# Substitutions in a minibinder for an archaeal exosome protein

The target is an exosome protein from Candidatus Woesearchaeota.

Target sequence: MRDVHSVTIRVFAKPEEDASKILEGLKALIPFDLEEEKVKIEVDRALGFNERVIQVFTVRLKKASHTNAFLKFLKEKLGRKQCELLYAQKESRFDEDEFAFFIRALKPAWIEKRNLVLTDSGNCYHIRLQLAAYPRKKEVAMERVKKLFKFDNSRS

Starting minibinder: MSEEEDEKLKEILRVRIKKLIEAVKAQLKKKQSFTLEYYLYELEGLQKNIDEIPGLETLKTFLEVRKADIDWVKKNN

The predicted pose of the binder on its target:
């Protein structure tokens, strides 16, 4: 059974940052070989202050095997306390128009130490979970979030 | 010749950047927007590096445009 339809992960890279390390970090968030599974990394550009080029790296996971593997890995790396924090903050992380749940993982902590740390900083890996809510109601979406992140999700 | 004026302008802009960051974070709590996520990343970078920015008038103009952009996103949510 699916809790999410898709996962999108994005990260920005300024010209003065090490894009190679940022890309390694993006791949490390995903617990399978992207090339082997035929998942590409999309590269886009944005213009910032003084015409500086900012790169945007994006991975989109759509297959159930991919999203399930990612969610299992994500919960393991977050640990219980951070999953409980996400659940406590569920209202502010939920987008009713897209039926999506948003998580930000601090970029330096992940790149340097593989430590997955929640943040409200823009210097982060942006994780978007498109929730599988049927019928399409907020209450159903919140039950998916509960199943994903609440400490008592059934492991009996 | 106007070093005192540059430092005064820099401090004004530092405060403006801080206020814009706070406004973007508050809006992101109400409604997610990847455009605002990008603005947040950008503004935090400017805040961190402001002492290394040589063109303060260019920065002032840029922040005025960015404020209008942020206000547009807020109005259209």
């Amino acid at each position: 059974m699916r809790d999410v339809h898709s996962v999108t992960i994005r990260v920005f890279a300024k010209p003065e940052e090490d894009a190679s390390k940022i890309l390694e970090g993006l791949k490390a968030l995903i617990p399978f070989d992207l090339e082997e599974e035929k998942v590409k990394i999309e590269v886009d550009r944005a213009l910032g202050f003084n015409e500086r080029v900012i790169q945007v790296f994006t991975v989109r996971l759509k297959k159930a095997s991919h999203t399930n593997a990612f969610l299992k890995f994500l919960k393991e790396k977050l640990g219980r306390k951070q999953c409980e924090l996400l659940y406590a903050q569920k209202e502010s992380r939920f987008d009713e128009d897209e039926f999506a749940f948003f998580i930000r993982a601090l970029k330096p902590a992940w790149i340097e130490k593989r430590n997955l740390v929640l943040t409200d900083s823009g210097n982060c890996y942006h994780i978007r979970l498109q929730l599988a809510a049927y019928p399409r109601k907020k209450e159903v979406a919140m039950e998916r979030v509960k199943k994903l992140f609440k400490f008592d999700n059934s492991r009996s | 010749m106007s070093e005192e004026e540059d430092e005064k302008l820099k401090e004004i802009l530092r405060v403006r950047i801080k206020k814009l960051i706070e406004a973007v974070k508050a809006q992101l709590k109400k409604k997610q927007s990847f455009t605002l996520e990008y603005y947040l990343y950008e503004l935090e970078g400017l805040q961190k590096n402001i002492d290394e920015i040589p063109g303060l008038e260019t920065l002032k103009t840029f922040l005025e445009v960015r404020k209008a952009d942020i206000d547009w996103v807020k109005k259209n949510n």

Every structure and binding effect here is computed rather than measured, reflecting how a structure prediction model judges the interface.

## Q32K

Putting lysine in place of Gln32, in a binder loop, brings a large predicted loss. The glutamine rests against target Phe102 and hydrogen bonds to target Arg104. With lysine, the model cannot place the binder reliably, so there are no new contacts to read. A positive charge may be unwelcome so close to the arginine.

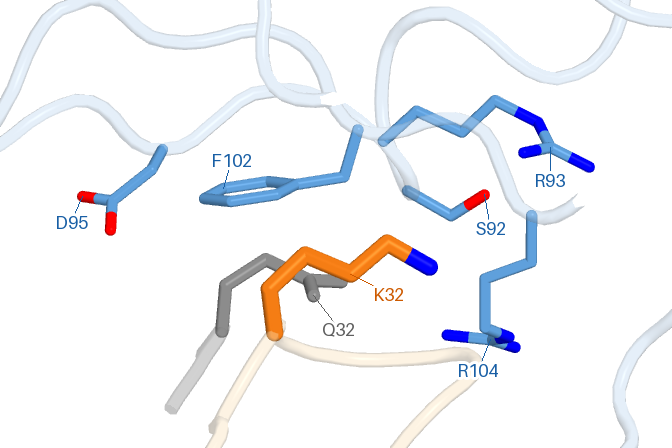
Q32K near target Asp95, Phe102 and Arg104, with the old side chain gray, the new one orange and target residues blue. Dashes in these pictures mark polar contacts in a single prediction; only those that persist from model to model count as bonds in the text.

## Y41N

Asparagine at binder position 41, in helix 2, scores far below the baseline. Tyr41 lies against the target's Phe12, Lys14 and Gly122, and hydrogen bonds to its Glu17 and the Lys14 backbone. The variant's binding arrangement is uncertain, but asparagine is probably too short to bridge these residues.

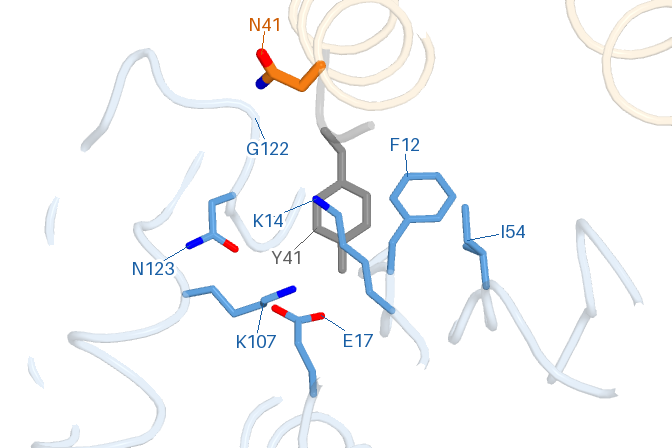
Y41N with target Phe12, Lys14, Glu17 and Gly122.

## Y38F

Phenylalanine in place of the binder's Tyr38, also in helix 2, comes out far ahead in the prediction. The tyrosine meets target Phe12, Ala46 and Ile54 and hydrogen bonds to the target backbone at Leu47 and Gly48. Phenylalanine gives up those bonds, keeps the nonpolar contacts and leans on Leu47, while binder Glu42 gains a contact with target Gly48.

This greasy patch may suit a bare ring because the hydroxyl's bonds do not repay the cost of taking it out of water. Y38F joins the baseline.

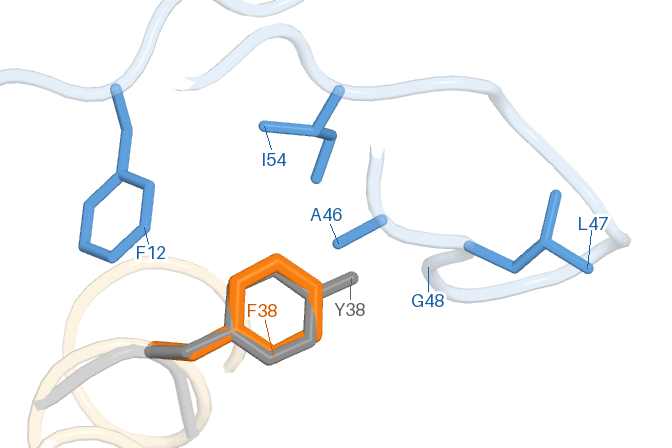
Y38F among target Phe12, Ala46, Leu47, Gly48 and Ile54.

## F34S

Swapping binder Phe34 for serine is computed to be strongly unfavorable. From helix 2, the ring covers target Arg10, Phe12 and Val56, and without it the model finds no dependable placement. A small polar side chain presumably cannot fill that space.

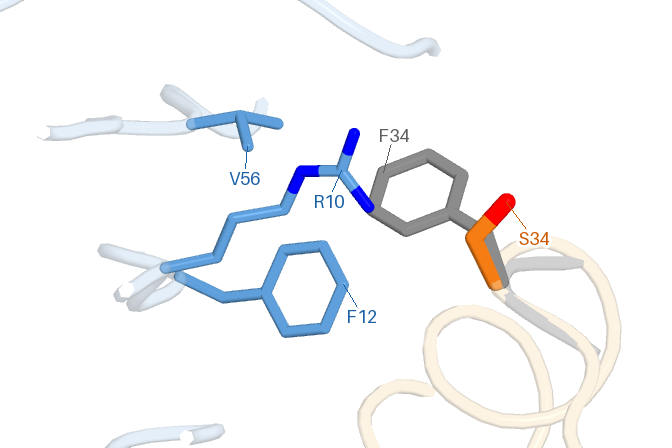
F34S, laid onto the earlier design's pose, with target Arg10, Phe12 and Val56.

## E44S

Serine at binder position 44 underperforms in silico. Glu44, on helix 2, sits against target Ser121 and hydrogen bonds to it and to the backbone of target Gly122. Serine only grazes them, which suggests that reach matters here. Elsewhere, binder Lys31 loses its salt bridge to target Asp95, binder Gln32 its bond to target Arg104, and binder Glu42 its contact with target Gly48.

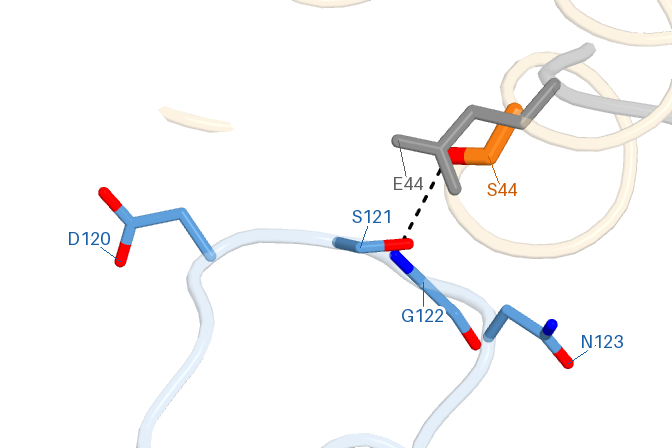
E44S beside target Asp120, Ser121, Gly122 and Asn123.

## Y41N alongside Phe38

Y41N, this time on the baseline carrying Phe38, is a large predicted loss. The asparagine touches target Phe12 and Gly122, but the tyrosine's hydrogen bonds disappear, as do its contacts with target Lys14, Ile54 and Asn123, and the binder shifts on the target. Both attempts point to a need for a long ring with a polar tip.

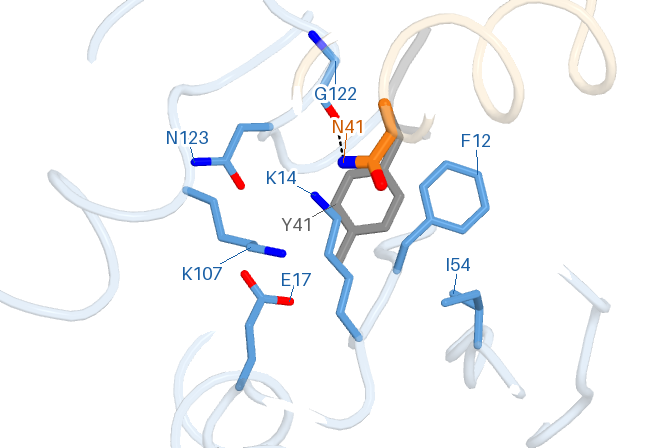
Y41N with target Phe12, Lys14, Glu17, Ile54, Gly122 and Asn123.

## F62L

Replacing Phe62 with leucine in the binder's helix 3 scores far below the baseline. Either side chain contacts target Phe49, and binder Phe38 even picks up target Gly48, so the contacts alone do not explain the drop. An aromatic ring may offer Phe49 a broader surface than leucine can.

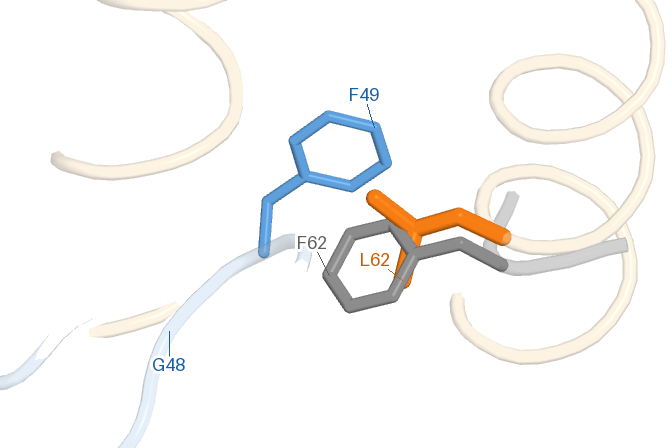
F62L next to target Gly48 and Phe49.

## L59I

Isoleucine at binder position 59, in helix 3, comes out behind in the prediction. Like leucine, it touches target Phe49, while target Gly48 trades a contact with binder Glu42 for one with binder Phe38. The two side chains are equal in size, so shape is a likely cause: isoleucine branches nearer the backbone and is less comfortable in a helix.

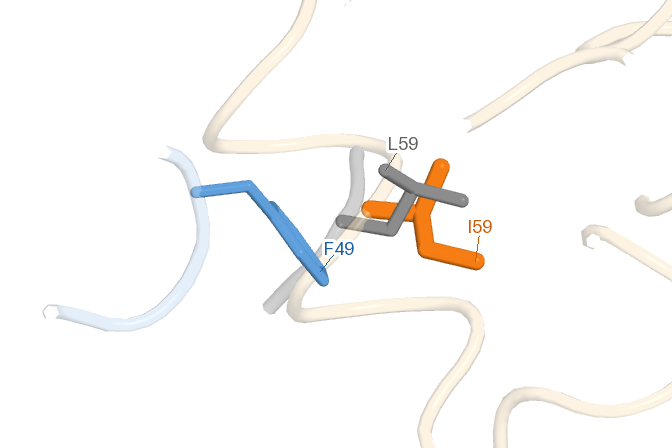
L59I beside target Phe49.

## D69Q

Changing Asp69 to glutamine, further along the binder's helix 3, yields a predicted gain. Neither residue makes lasting contact with the target, and the loss of binder Glu42's contact with target Gly48 offers no explanation. The benefit could be indirect, since glutamine favors helices more than aspartate does and removes a negative charge. D69Q is carried forward.

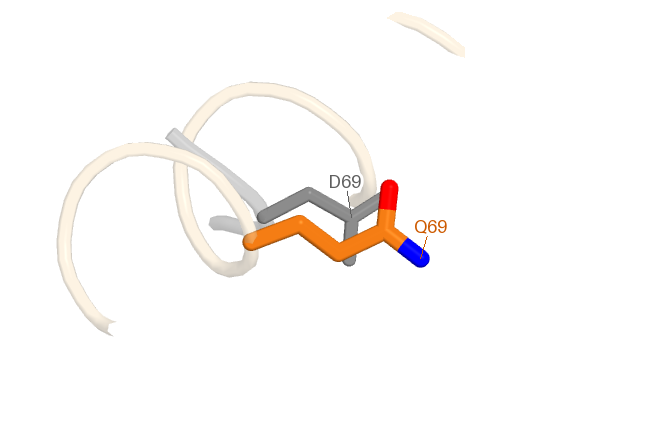
D69Q, with no target residue close enough to draw.

## E42A

Trimming binder Glu42 to alanine is computed to be unfavorable. The glutamate reaches from helix 2 to hydrogen bond with the backbone of target Phe49, whereas alanine has no consistent contact. That bond may help secure the target loop that the binder's hydrophobic residues gather around.

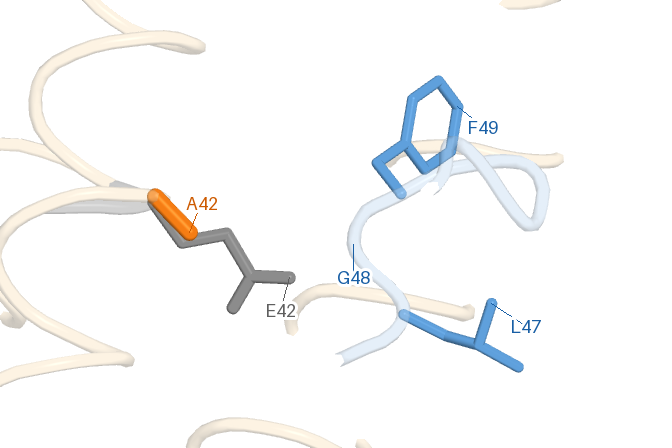
E42A with target Leu47, Gly48 and Phe49.

## L59E

Glutamate in place of binder Leu59 underperforms the baseline in silico. The position loses its hold on target Phe49, as does binder Ile53. Binder Glu42 and Phe38 gain contacts with that target loop, but binder Lys31 and Gln32 lose their bonds to target Asp97 and His126, respectively. A charged group probably disrupts the nonpolar cluster around Phe49.

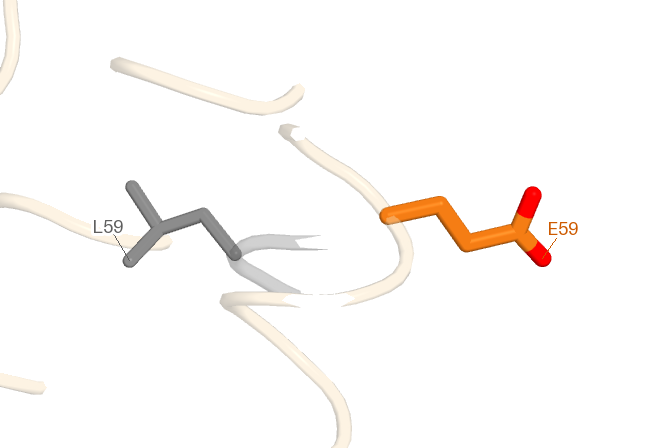
L59E, with the old binder laid onto the new pose and no target residue near enough to draw.

## G45A

Alanine at binder position 45, in helix 2, scores about level with the baseline. Glycine only brushes target Lys14, and the added methyl makes fuller contact, evidently without a clear predicted benefit. The baseline keeps Gly45.

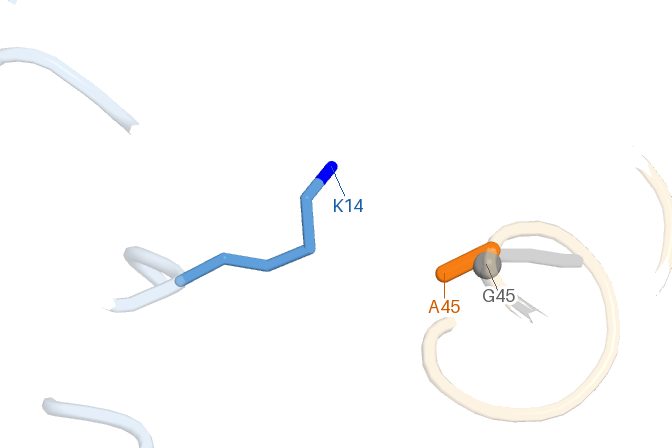
G45A beside target Lys14.

## N77R

Exchanging the binder's C-terminal Asn77 for arginine is computed to be roughly neutral. Neither side chain stays in touch with the target, which fits the outcome. The substitution is not kept.

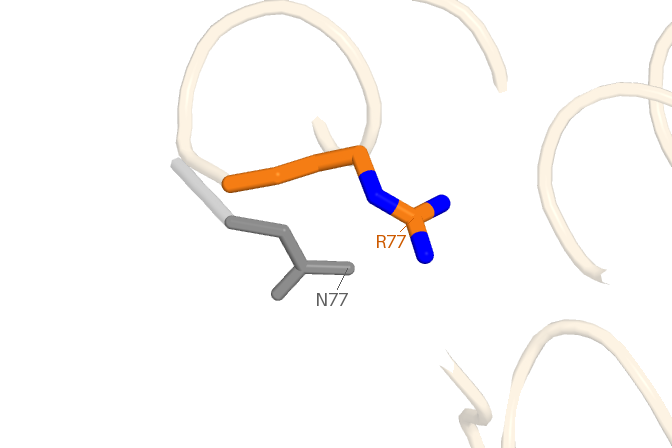
N77R, with no target residue within drawing range.

## E37I

Isoleucine in place of binder Glu37, in helix 2, outperforms the baseline in silico. The glutamate forms a salt bridge with target Arg104 and both touches and hydrogen bonds to target His126. Isoleucine simply nestles against the pair. Binder Phe34 now reaches His126 too, and binder Leu40 adds target Ser121. Binder Gln32 moves its hydrogen bond from His126 to the backbone of target Ser92, which loses contact with binder Lys29.

Arginine and histidine both have flat faces, and covering them may be worth more here than polar bonds that compete with water. E37I enters the baseline.

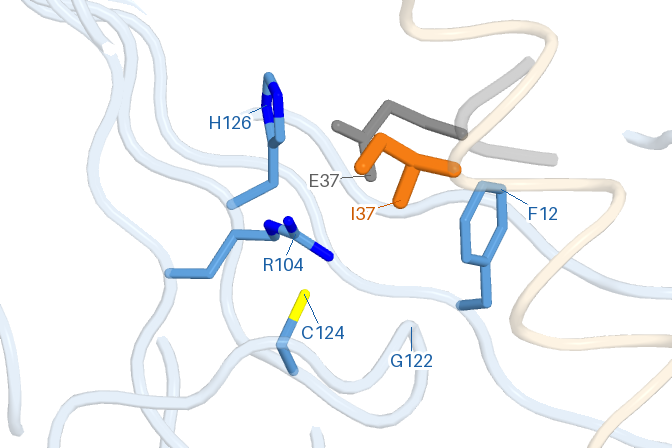
E37I with target Phe12, Arg104, Cys124 and His126.

## L59W

Tryptophan at binder position 59 is a predicted loss. It contacts target Phe49 just as leucine does, so no missing partner accounts for the result. Taken with isoleucine and glutamate, it suggests that this position needs leucine's size and shape as well as its nonpolar character.

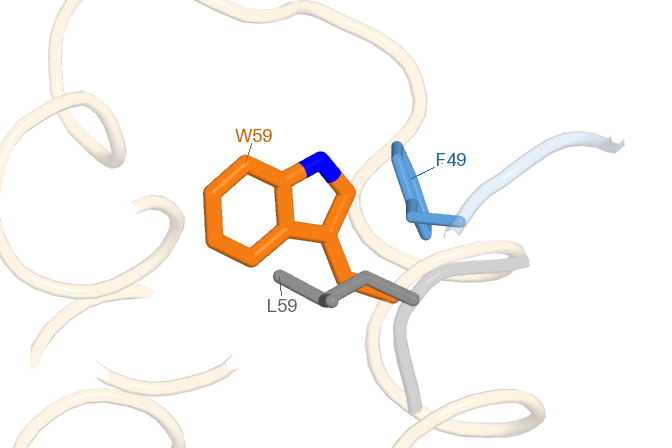
L59W next to target Phe49.

## L40H

Histidine at binder position 40, in helix 2, comes out far behind in the prediction. It retains leucine's contacts with target Ser121 and Gly122 and adds a hydrogen bond to target Arg104. However, binder Ile37 exchanges Arg104 for target Phe12, binder Phe34 loses target His126, and binder Gln32 bonds to target Asp95 instead of Ser92. The new bond apparently does not make up for placing a polar ring here and unsettling its neighbors.

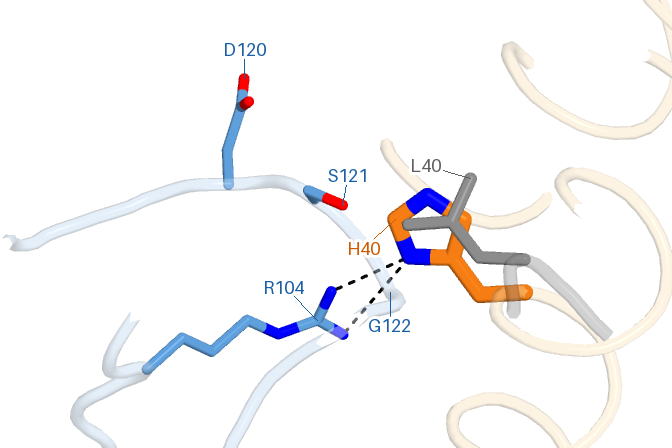
L40H with target Arg104, Asp120, Ser121 and Gly122.

## Y38F, D69Q and E37I together

The best design carries these three substitutions and scores far above the starting minibinder, with a confidently predicted interface.

Final sequence: MSEEEDEKLKEILRVRIKKLIEAVKAQLKKKQSFTLIFYLYELEGLQKNIDEIPGLETLKTFLEVRKAQIDWVKKNN

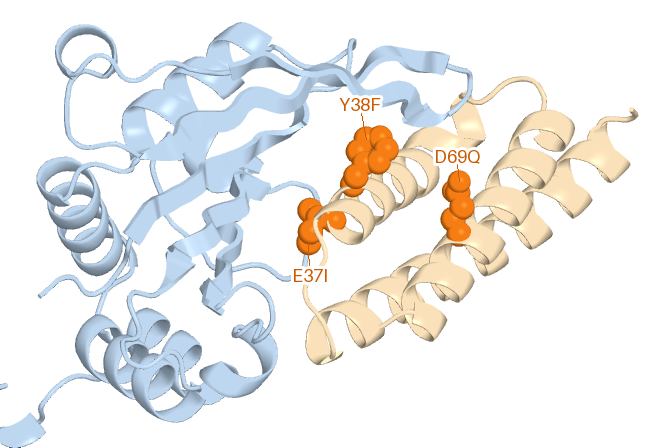
The whole final complex, with the target pale blue, the binder pale orange and the side chains changed by E37I, Y38F and D69Q as orange spheres.

## What this target wants from a binder

The predictions favor an aromatic face on binder helix 2, centered on target Phe12. On the binder, that means a large ring at position 34, phenylalanine rather than tyrosine at 38, and tyrosine at 41, where hydrogen bonds to target Lys14 and Glu17 are available. Beside them, binder Ile37 and Leu40 supply nonpolar cover for target Arg104, His126, Ser121 and Gly122.

Target Phe49 is a second anchor, surrounded by binder Leu46, Ile53, Thr58, Leu59 and Phe62. Leucine is preferred at 59 and phenylalanine at 62, even over the other hydrophobic residues tried.

Among the binder's polar positions, the predictions favor glutamates at 42 and 44, long enough to reach the target backbone, and glutamine over lysine at 32. Away from the interface, they prefer glutamine to aspartate at 69.

The changes to avoid, by these predictions, are shrinking the aromatic anchors, shortening those glutamates, and putting a charge at 59 or histidine at 40. Hydrogen bonds alone are a poor guide: Y38F and E37I give them up for a predicted gain, while L40H adds one and scores far below its baseline.